The binder, an antibody Fv, covers a surface of helices and flanking loops where hydrophobic side chains lie among charged ones. This surface belongs to an FCP1 homology domain-containing protein from Dikarya, possibly represented here by a single domain. Every structure and outcome below comes from computation, with nothing measured.

Target sequence: MVEVILNGRSMLYHVYKRPFVDYFLRKVSGWYTLVIFTASMQEYADPVIDWLDGGRGLFSRRFFRESCTQQQGGSYSKDLALVDEDLRRICLIDNSPISYSNHPANGIPIEGWISDPSDEALLDLLPVLDSLRFATDVRRILGIRGF

Starting binder: VH: QVQLVQSGAEVKKPGASVKVSCKASGYTSRKDYNSWVRQAPGQGLEWMGVILFFFYTKYAQKLQGRVTMTTDTSTSTAYMELRSLRSDDTAVYYCARGKYSYLDVWGQGTTVTVSS VL: DIQMTQSPSSLSASVGDRVTITCRASEDIFRILSWYQQKPGKAPKLLIYAASKLHTGVPSRFSGSGSGTDFTLTISSLQPEDFATYYCQQFDDPLTFGQGTKLEIK

A model of the two together, with the target as the first chain:
């Protein structure tokens, strides 16, 4: 589970990394241009993103709640066209299918995580992400059943 | 519970090819890795390669160009073909399945003997 | 390629002994390491995954530890059925096994 820490003196929450996230970021940063797209407010998200980044400059851009579209029921969708108009080379990893509902063929589902230390979901994404590096259109690969 | 049953032992001459099958029974996941591991007599385990889905493959560099791994999802069967056999390809060939970080189900092994 | 070096290559021990086997990776593999047991004529059997997680049905006398490059498999009280060869395996690019550690009865 990842908690946002905006004011270190006023926050009592522990911040935990999803298992293997540091390894995952090391591998994918060599393969992809990384973008953060979150429905969280910037004030809550930035400290966590900075902590995950560790001064490495992993993330080329950051999009926050104001860039999302609120849907019925309070969920948010993320318009990938804001990242790049050429959707052939973009994928979004998200635990909510509503997040990529504008571009369903560009979504890579992942289960949400709170605290399970045995979680390996990030590792399970690596073969798919490795294979997508060479696709001329990721949507053709992601449309195959089994993702 | 998944069980993996491999095809029977093979005796081959140098230069031939061998194709070992590995049939899964019980519940299977399309996200599980299908790995192949071999073991020469008296030697340790040697990873040969992996296939996930129908298109993601990775082979050990020393075997690149000589090995092909495929799957037939309609029969739940994985195949490993090794071509241009040499005497040092004599080994027990195992199929194994699991997740990215571990292999928890193993076949019984297929002995392939390459002799002139 | 990431090289996995096990130590020792072989060892002799008595029933009841505490046994430690090590595995060293040539590069940082985080905790992405598994341990296998193999008896003669049999397929390998998973003991430990993610460096320290015990696979279902594996006796609690087995434990694993380590991260980064140095990993340890420990058997706290050796039983007769534990005499076997043990392998570590890493899953970073490309996947490789250690050369094995043969555990023999003294």
């Amino acid at each position: 589970m990842v908690e946002v820490i905006l004011n270190g003196r006023s926050m009592l929450y522990h911040v935990y990394k999803r298992p293997f996230v540091d390894y995952f970021l090391r591998k994918v940063s060599g393969w992809y241009t990384l973008v953060i797209f979150t429905a969280s407010m910037q004030e809550y998200a930035d400290p966590v993103i900075d902590w995950l980044d560790g001064g490495r400059g992993l993330f080329s851009r950051r999009f926050f709640r104001e860039s999302c579209t609120q849907q019925q029921g309070g969920s948010y969708s993320k318009d990938l066209a804001l990242v790049d108009e050429d959707l052939r080379r973009i994928c979004l990893i998200d635990n909510s299918p509503i997040s990529y509902s504008n571009h369903p063929a560009n979504g890579i589902p992942i289960e949400g995580w709170i605290s399970d230390p045995s979680d390996e979901a990030l590792l399970d994404l690596l073969p798919v992400l490795d294979s997508l590096r060479f696709a001329t259109d990721v949507r053709r690969i992601l449309g195959i059943r089994g993702f | 519970q998944v069980q993996l049953v491999q095809s029977g032992a093979e005796v081959k001459k140098p230069g031939a090819s061998v194709k070992v099958s590995c049939k899964a029974s019980g519940y299977t996941s399309r996200k599980d890795y299908n790995s192949w591991v071999r073991q020469a007599p008296g030697q340790g385990l040697e990873w040969m390669g992996v296939i996930l889905f129908f298109f993601y493959t990775k082979y050990a560099q020393k075997l690149q160009g000589r090995v092909t791994m495929t799957t037939d999802t309609s029969t739940s069967t994985a195949y490993m073909e090794l071509r241009s056999l040499r005497s040092d390809d004599t080994a027990v060939y195992y199929c194994a399945r699991g997740k990215y970080s571990y292999l928890d189900v193993w076949g019984q092994g297929t002995t392939v003997t390459v002799s002139s | 390629d990431i090289q996995m070096t096990q130590s020792p290559s072989s060892l002799s021990a008595s029933v009841g002994d505490r046994v430690t086997i090590t595995c060293r990776a040539s590069e940082d593999i985080f905790r992405i390491l598994s341990w296998y047991q193999q008896k003669p004529g049999k397929a390998p059997k998973l003991l430990i995954y993610a460096a320290s997680k015990l696979h279902t049905g594996v006796p609690s006398r087995f434990s694993g530890s380590g991260s980064g490059t140095d990993f340890t498999l420990t058997i706290s009280s050796l039983q007769p059925e534990d005499f076997a060869t043990y392998y570590c395996q890493q899953f970073d690019d490309p996947l490789t096994f250690g050369q094995g550690t043969k555990l023999e009865i003294k």

H: and L: mark the binder's heavy and light chains, each numbered sequentially, and unprefixed residues belong to the target. Each candidate is compared with the parent sequence, the best design so far.

What follows from mutating H:lysine 58 to asparagine in CDR-H2? The mutation is predicted to be tolerated, and the parent sequence stays. The short, neutral side chain gives up the salt bridge to Asp130, while H:Phe53 gains contact with Ser131 and H:Tyr56 with Phe134. The bridge seems dispensable, or offset by this packing.

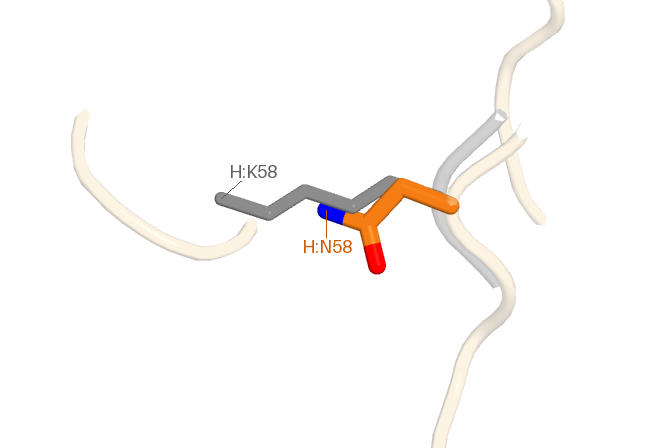
H:lysine 58 to asparagine, with the old binder overlaid on the new pose, the old side chain gray, the new one orange and no target residue (blue elsewhere) near enough to draw. In every panel, a dashed line is a polar contact in that particular model; the text goes by what most predictions agree on, which may be fewer bonds.

How does H:phenylalanine 55 to leucine, in the same loop, fare? Predicted affinity is about level, so the mutation is not kept. Phenylalanine rests against Ser131 and Ile141, and leucine against Ile141 alone. A smaller hydrophobic group appears sufficient here.

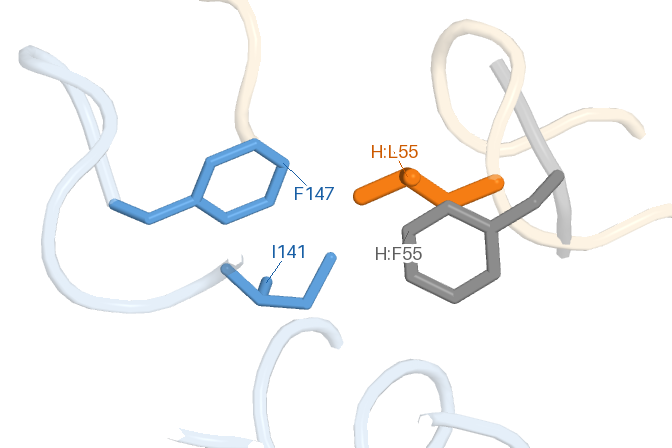
H:phenylalanine 55 to leucine beside Ile141 and Phe147, with the old binder overlaid on the new pose.

What does L:arginine 31 to glutamate do in CDR-L1? Predicted affinity increases, and this candidate becomes the parent sequence. Both side chains lie against Phe20. L:Ala50 now meets that ring too, while H:Ser101 loses its hydrogen bond to Glu120. These contacts do not readily explain why reversing the charge helps.

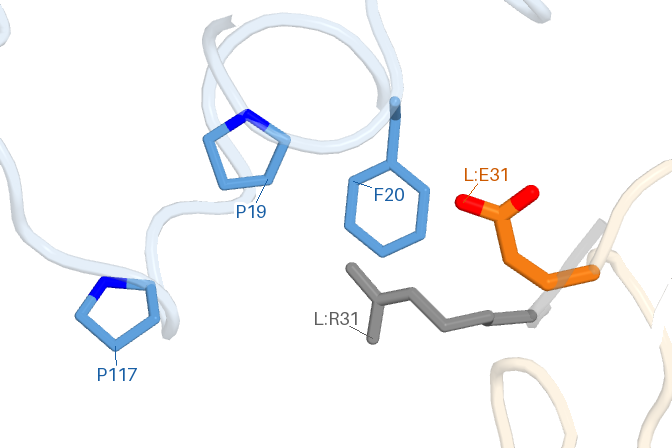
L:arginine 31 to glutamate near Pro19, Phe20 and Pro117.

What comes of pairing H:serine 101 to proline with L:lysine 53 to arginine? The modelled interface improves, and both mutations are carried forward. In CDR-H3, serine only grazed Leu123, whereas proline sets its nonpolar ring against it. In CDR-L2, lysine hardly reached the target. Arginine lies against Phe20 and Ser118, hydrogen bonds to the backbone of Pro117 and Ser118, and forms a salt bridge with Glu120. Its broad, charged tip plausibly suits this acidic loop region, though either mutation could supply the gain.

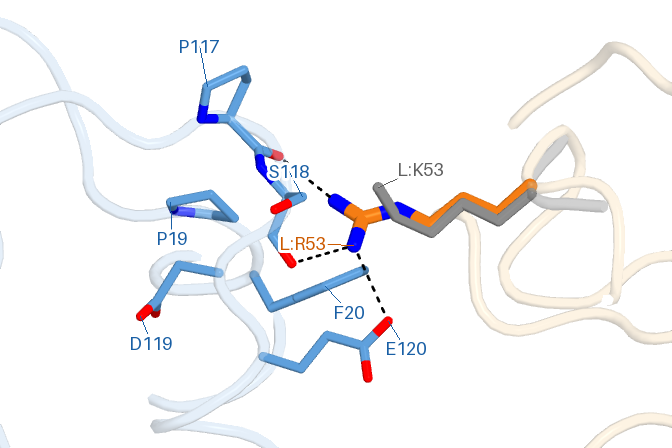
L:lysine 53 to arginine with Pro19, Phe20 and the stretch from Pro117 to Glu120.

What happens with H:tyrosine 56 to tryptophan, L:isoleucine 32 to asparagine and L:alanine 50 to leucine? The result is a large predicted loss, and none is kept. In the parent sequence, H:Tyr56 hydrogen bonds to Asp130 and contacts Ser131, L:Ile32 touches Phe20, Tyr23 and Leu123, and L:Ala50 meets Phe20. The candidate cannot be placed reliably on the target, so its contacts are unknown. Added bulk or polarity in a hydrophobic patch could be responsible.

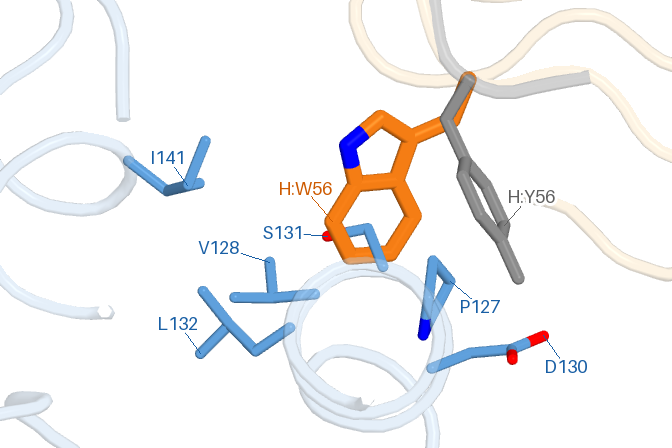
H:tyrosine 56 to tryptophan, overlaid on the earlier pose near Pro127, Val128, Asp130, Ser131, Leu132 and Ile141.

Where does L:arginine 53 to methionine lead? This candidate is expected to be a weaker binder, so arginine stays. Methionine is long but uncharged and cannot donate side-chain hydrogen bonds. It holds no lasting target contact, giving up the backbone bonds, the Glu120 salt bridge and the packing. L:Ile32 also loses Leu123. Length alone seems insufficient at position 53.

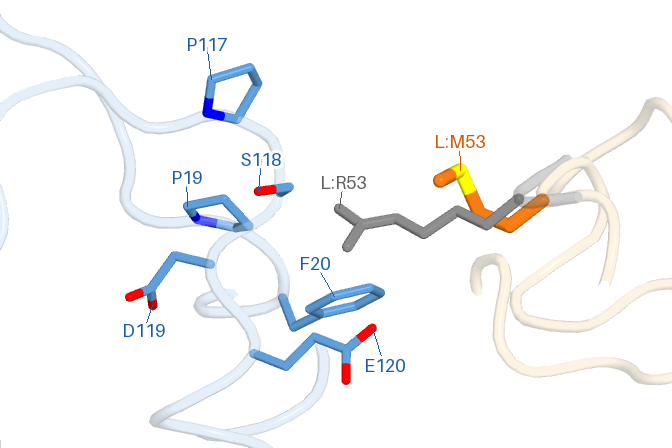
L:arginine 53 to methionine with Pro19, Phe20 and the stretch from Pro117 to Glu120.

What about H:tyrosine 100 to phenylalanine, together with L:proline 94 to glycine and L:leucine 95 to tyrosine? The combination is predicted to be advantageous and becomes the parent sequence. H:Phe100 lacks the hydroxyl that bonded to Tyr23 but still nestles against Tyr23, Leu123, Leu126 and Pro127, a largely nonpolar site. The CDR-L3 positions make no persistent target contact before or after. Nearby, L:Asp92 gains packing on Tyr23 and a backbone hydrogen bond with Lys27, while L:Ile32 loses Phe20 and Leu123. CDR-L3 may have resettled, but no single mutation can be credited.

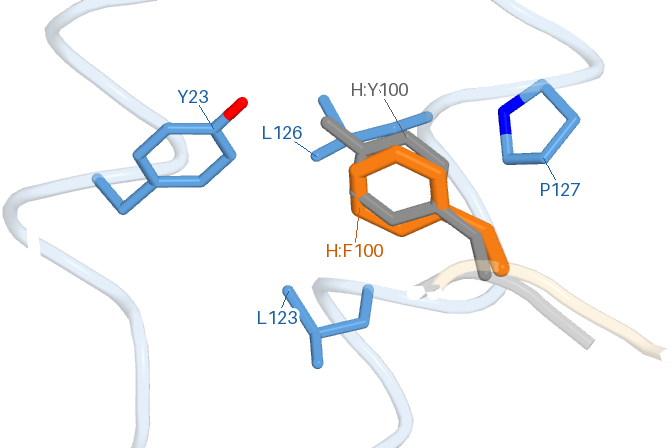
H:tyrosine 100 to phenylalanine among Tyr23, Leu123, Leu126 and Pro127.

How do L:phenylalanine 30 to tryptophan and L:isoleucine 32 to threonine act together in CDR-L1? Predicted affinity decreases, and both are dropped. Position 30 still touches Asp22, Tyr23 and Arg26, and position 32 still touches Tyr23. The losses lie farther off: H:Tyr33 leaves Pro127, H:Phe53 leaves Ser131, and L:Arg53 loses a hydrogen bond it had by now made to the Asp119 backbone. The altered side-chain sizes may shift the binder's seating.

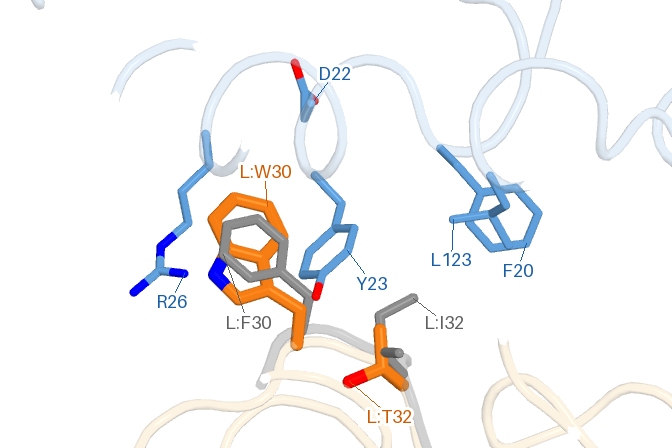
L:phenylalanine 30 to tryptophan and L:isoleucine 32 to threonine near Phe20, Asp22, Tyr23, Arg26 and Leu123.

What is the effect of L:phenylalanine 30 to tyrosine? The modelled interface holds steady, and phenylalanine is retained. Either ring covers Asp22, Tyr23 and Arg26, and the added hydroxyl makes no new hydrogen bond to the target.

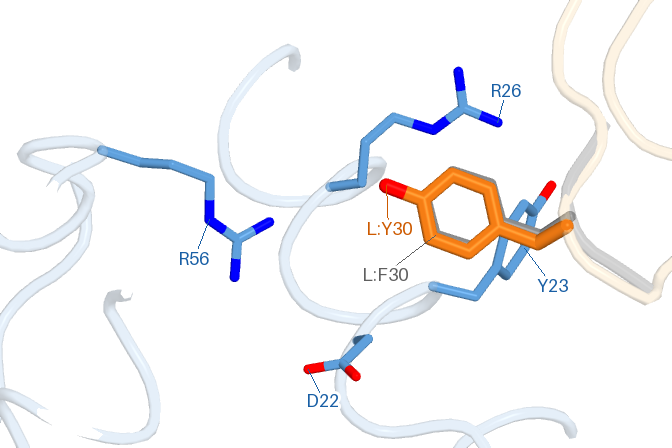
L:phenylalanine 30 to tyrosine near Asp22, Tyr23, Arg26 and Arg56.

What does L:alanine 50 to isoleucine bring to CDR-L2? There is no clear predicted gain or loss, so alanine remains. Isoleucine reaches beyond Phe20 to Glu120 and Leu123, L:Ile32 regains Leu123, and L:Asp28 makes a backbone hydrogen bond with Arg26. However, H:Arg30 loses its bond to the Arg145 backbone, H:Lys31 leaves Phe147, and L:Tyr49 loses its bond to Glu120. The changes appear to cancel.

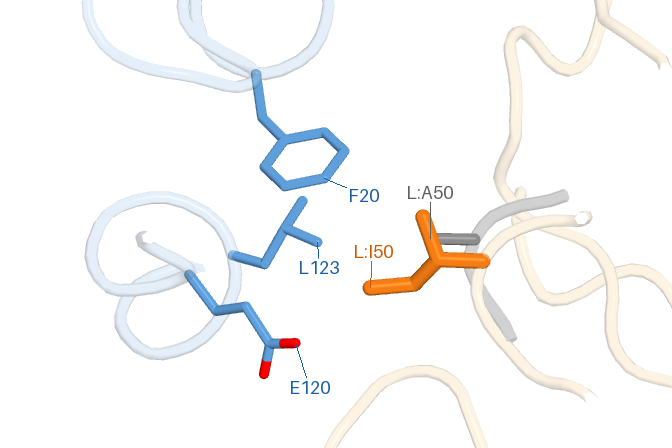
L:alanine 50 to isoleucine beside Phe20, Glu120 and Leu123.

How does the binder respond to H:phenylalanine 54 to tyrosine, L:phenylalanine 30 to alanine and L:arginine 53 to tryptophan? The set is predicted to be damaging and is discarded. Position 54 loses its hold on Ile144, and L:Ala30 keeps Tyr23 but cannot reach Asp22 or Arg26. L:Trp53 lies against Phe20, Ser118 and Glu120 without arginine's hydrogen bonds or salt bridge. L:Asp28 gains a backbone bond with Arg26, apparently too little to compensate. Any of the mutations could contribute.

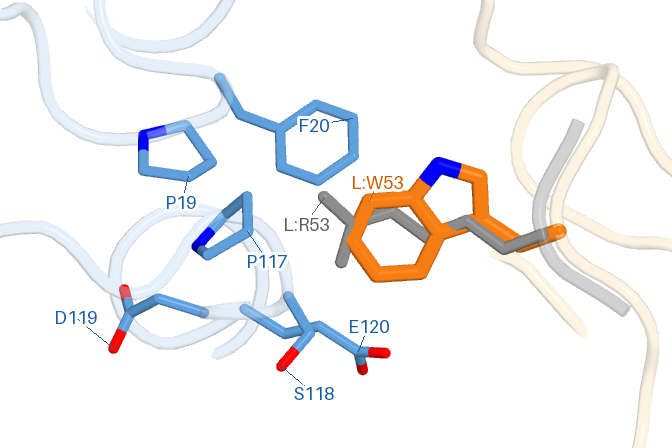
L:arginine 53 to tryptophan with Pro19, Phe20 and the stretch from Pro117 to Glu120.

What results from L:isoleucine 29 to leucine? Predicted affinity is essentially unchanged, as is the parent sequence. Both isomers only brush Tyr23, which suggests a marginal role in the interface. The backbone bond between L:Asp28 and Arg26 appears again, without evident benefit.

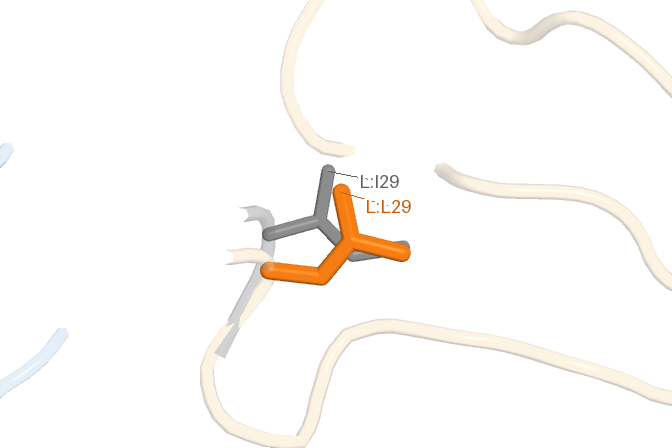
L:isoleucine 29 to leucine, with no target residue near enough to draw.

What do H:lysine 31 to histidine, H:lysine 99 to tyrosine and H:phenylalanine 100 to tryptophan produce? The modelled interface deteriorates sharply, and none is adopted. In CDR-H1, histidine trades contact with Phe147 for packing and a hydrogen bond with Arg145, while H:Arg30 loses its bond to that residue's backbone. H:Tyr99 touches Asp124 but cannot replace lysine's salt bridges to Glu120 and Asp124. H:Trp100 keeps the same neighbors as phenylalanine. Lost charge pairing is a plausible cause, though crowding by tryptophan or the CDR-H1 change could also matter.

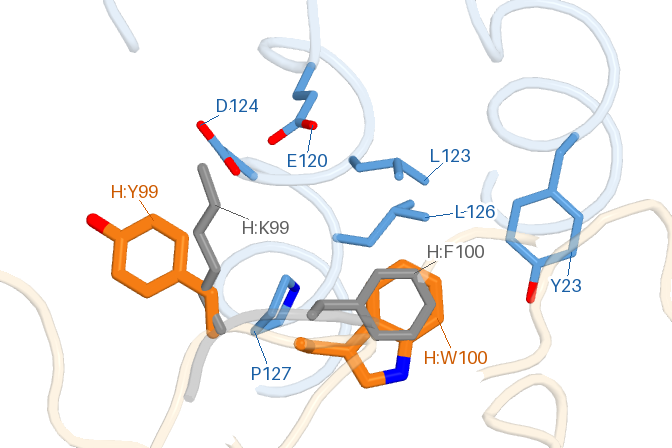
H:phenylalanine 100 to tryptophan and H:lysine 99 to tyrosine near Tyr23, Glu120, Leu123, Asp124, Leu126 and Pro127.

What does L:isoleucine 32 to threonine do alone? It gives a predicted loss, so isoleucine stays. Threonine still touches Tyr23, but L:Phe30 loses Asp22 and Arg26, and L:Glu31 loses Phe20. The larger, nonpolar isoleucine probably helps seat CDR-L1. This mutation could also account for the earlier predicted loss alongside L:Trp30.

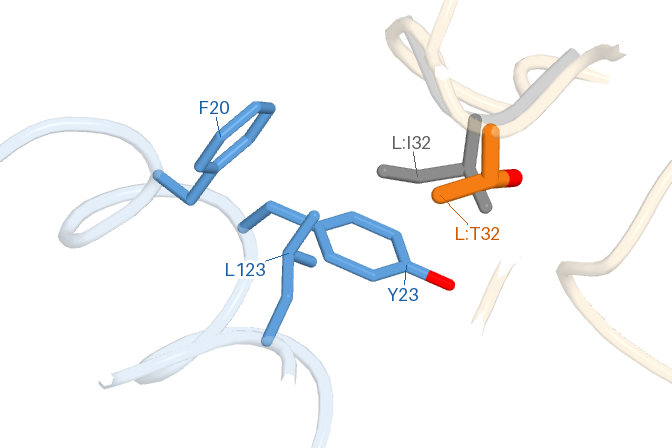
L:isoleucine 32 to threonine near Phe20, Tyr23 and Leu123.

The best design overall carries H:Phe100, H:Pro101, L:Glu31, L:Arg53, L:Gly94 and L:Tyr95. It is expected to be a much stronger binder than the start, and its interface is modelled with confidence.

Final binder: VH: QVQLVQSGAEVKKPGASVKVSCKASGYTSRKDYNSWVRQAPGQGLEWMGVILFFFYTKYAQKLQGRVTMTTDTSTSTAYMELRSLRSDDTAVYYCARGKFPYLDVWGQGTTVTVSS VL: DIQMTQSPSSLSASVGDRVTITCRASEDIFEILSWYQQKPGKAPKLLIYAASRLHTGVPSRFSGSGSGTDFTLTISSLQPEDFATYYCQQFDDGYTFGQGTKLEIK

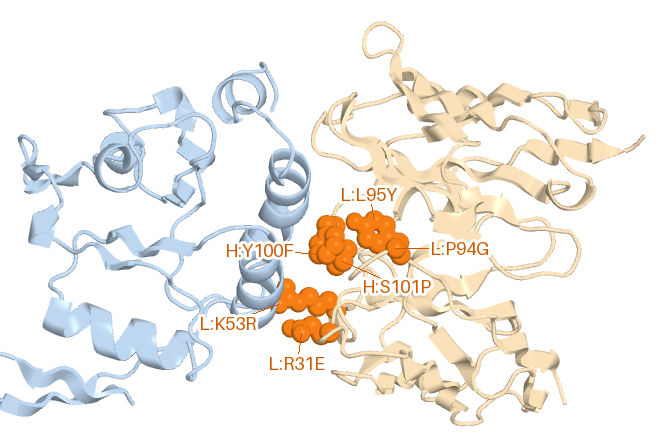
The final complex, with the target pale blue, the binder pale orange and the side chains that differ from the start as orange spheres.

For this target, the predictions favor a hydrophobic center bordered by matched charges. H:Phe100 and H:Pro101 cover the patch around Leu123, while H:Phe53, H:Phe54 and H:Phe55 span the nonpolar surface from Pro127 to Phe147, with leucine acceptable at H:55. Along the Tyr23 helix, the models prefer phenylalanine or tyrosine at L:30 and isoleucine at L:32. Beside Phe20, they favor glutamate over arginine at L:31.

At the border, L:Arg53 engages Glu120 and the adjacent backbone, H:Lys99 pairs with Glu120 and Asp124, and L:Asp28 and L:Asp92 meet Arg26 and Lys27. The salt bridge from H:Lys58 appears optional. The predictions argue against methionine at L:53 and threonine at L:32, and, less conclusively, against removing the charge at H:99 or the ring at L:30. Extra bulk brings no predicted benefit at L:50, and every candidate that introduces tryptophan fares worse, though always alongside other mutations.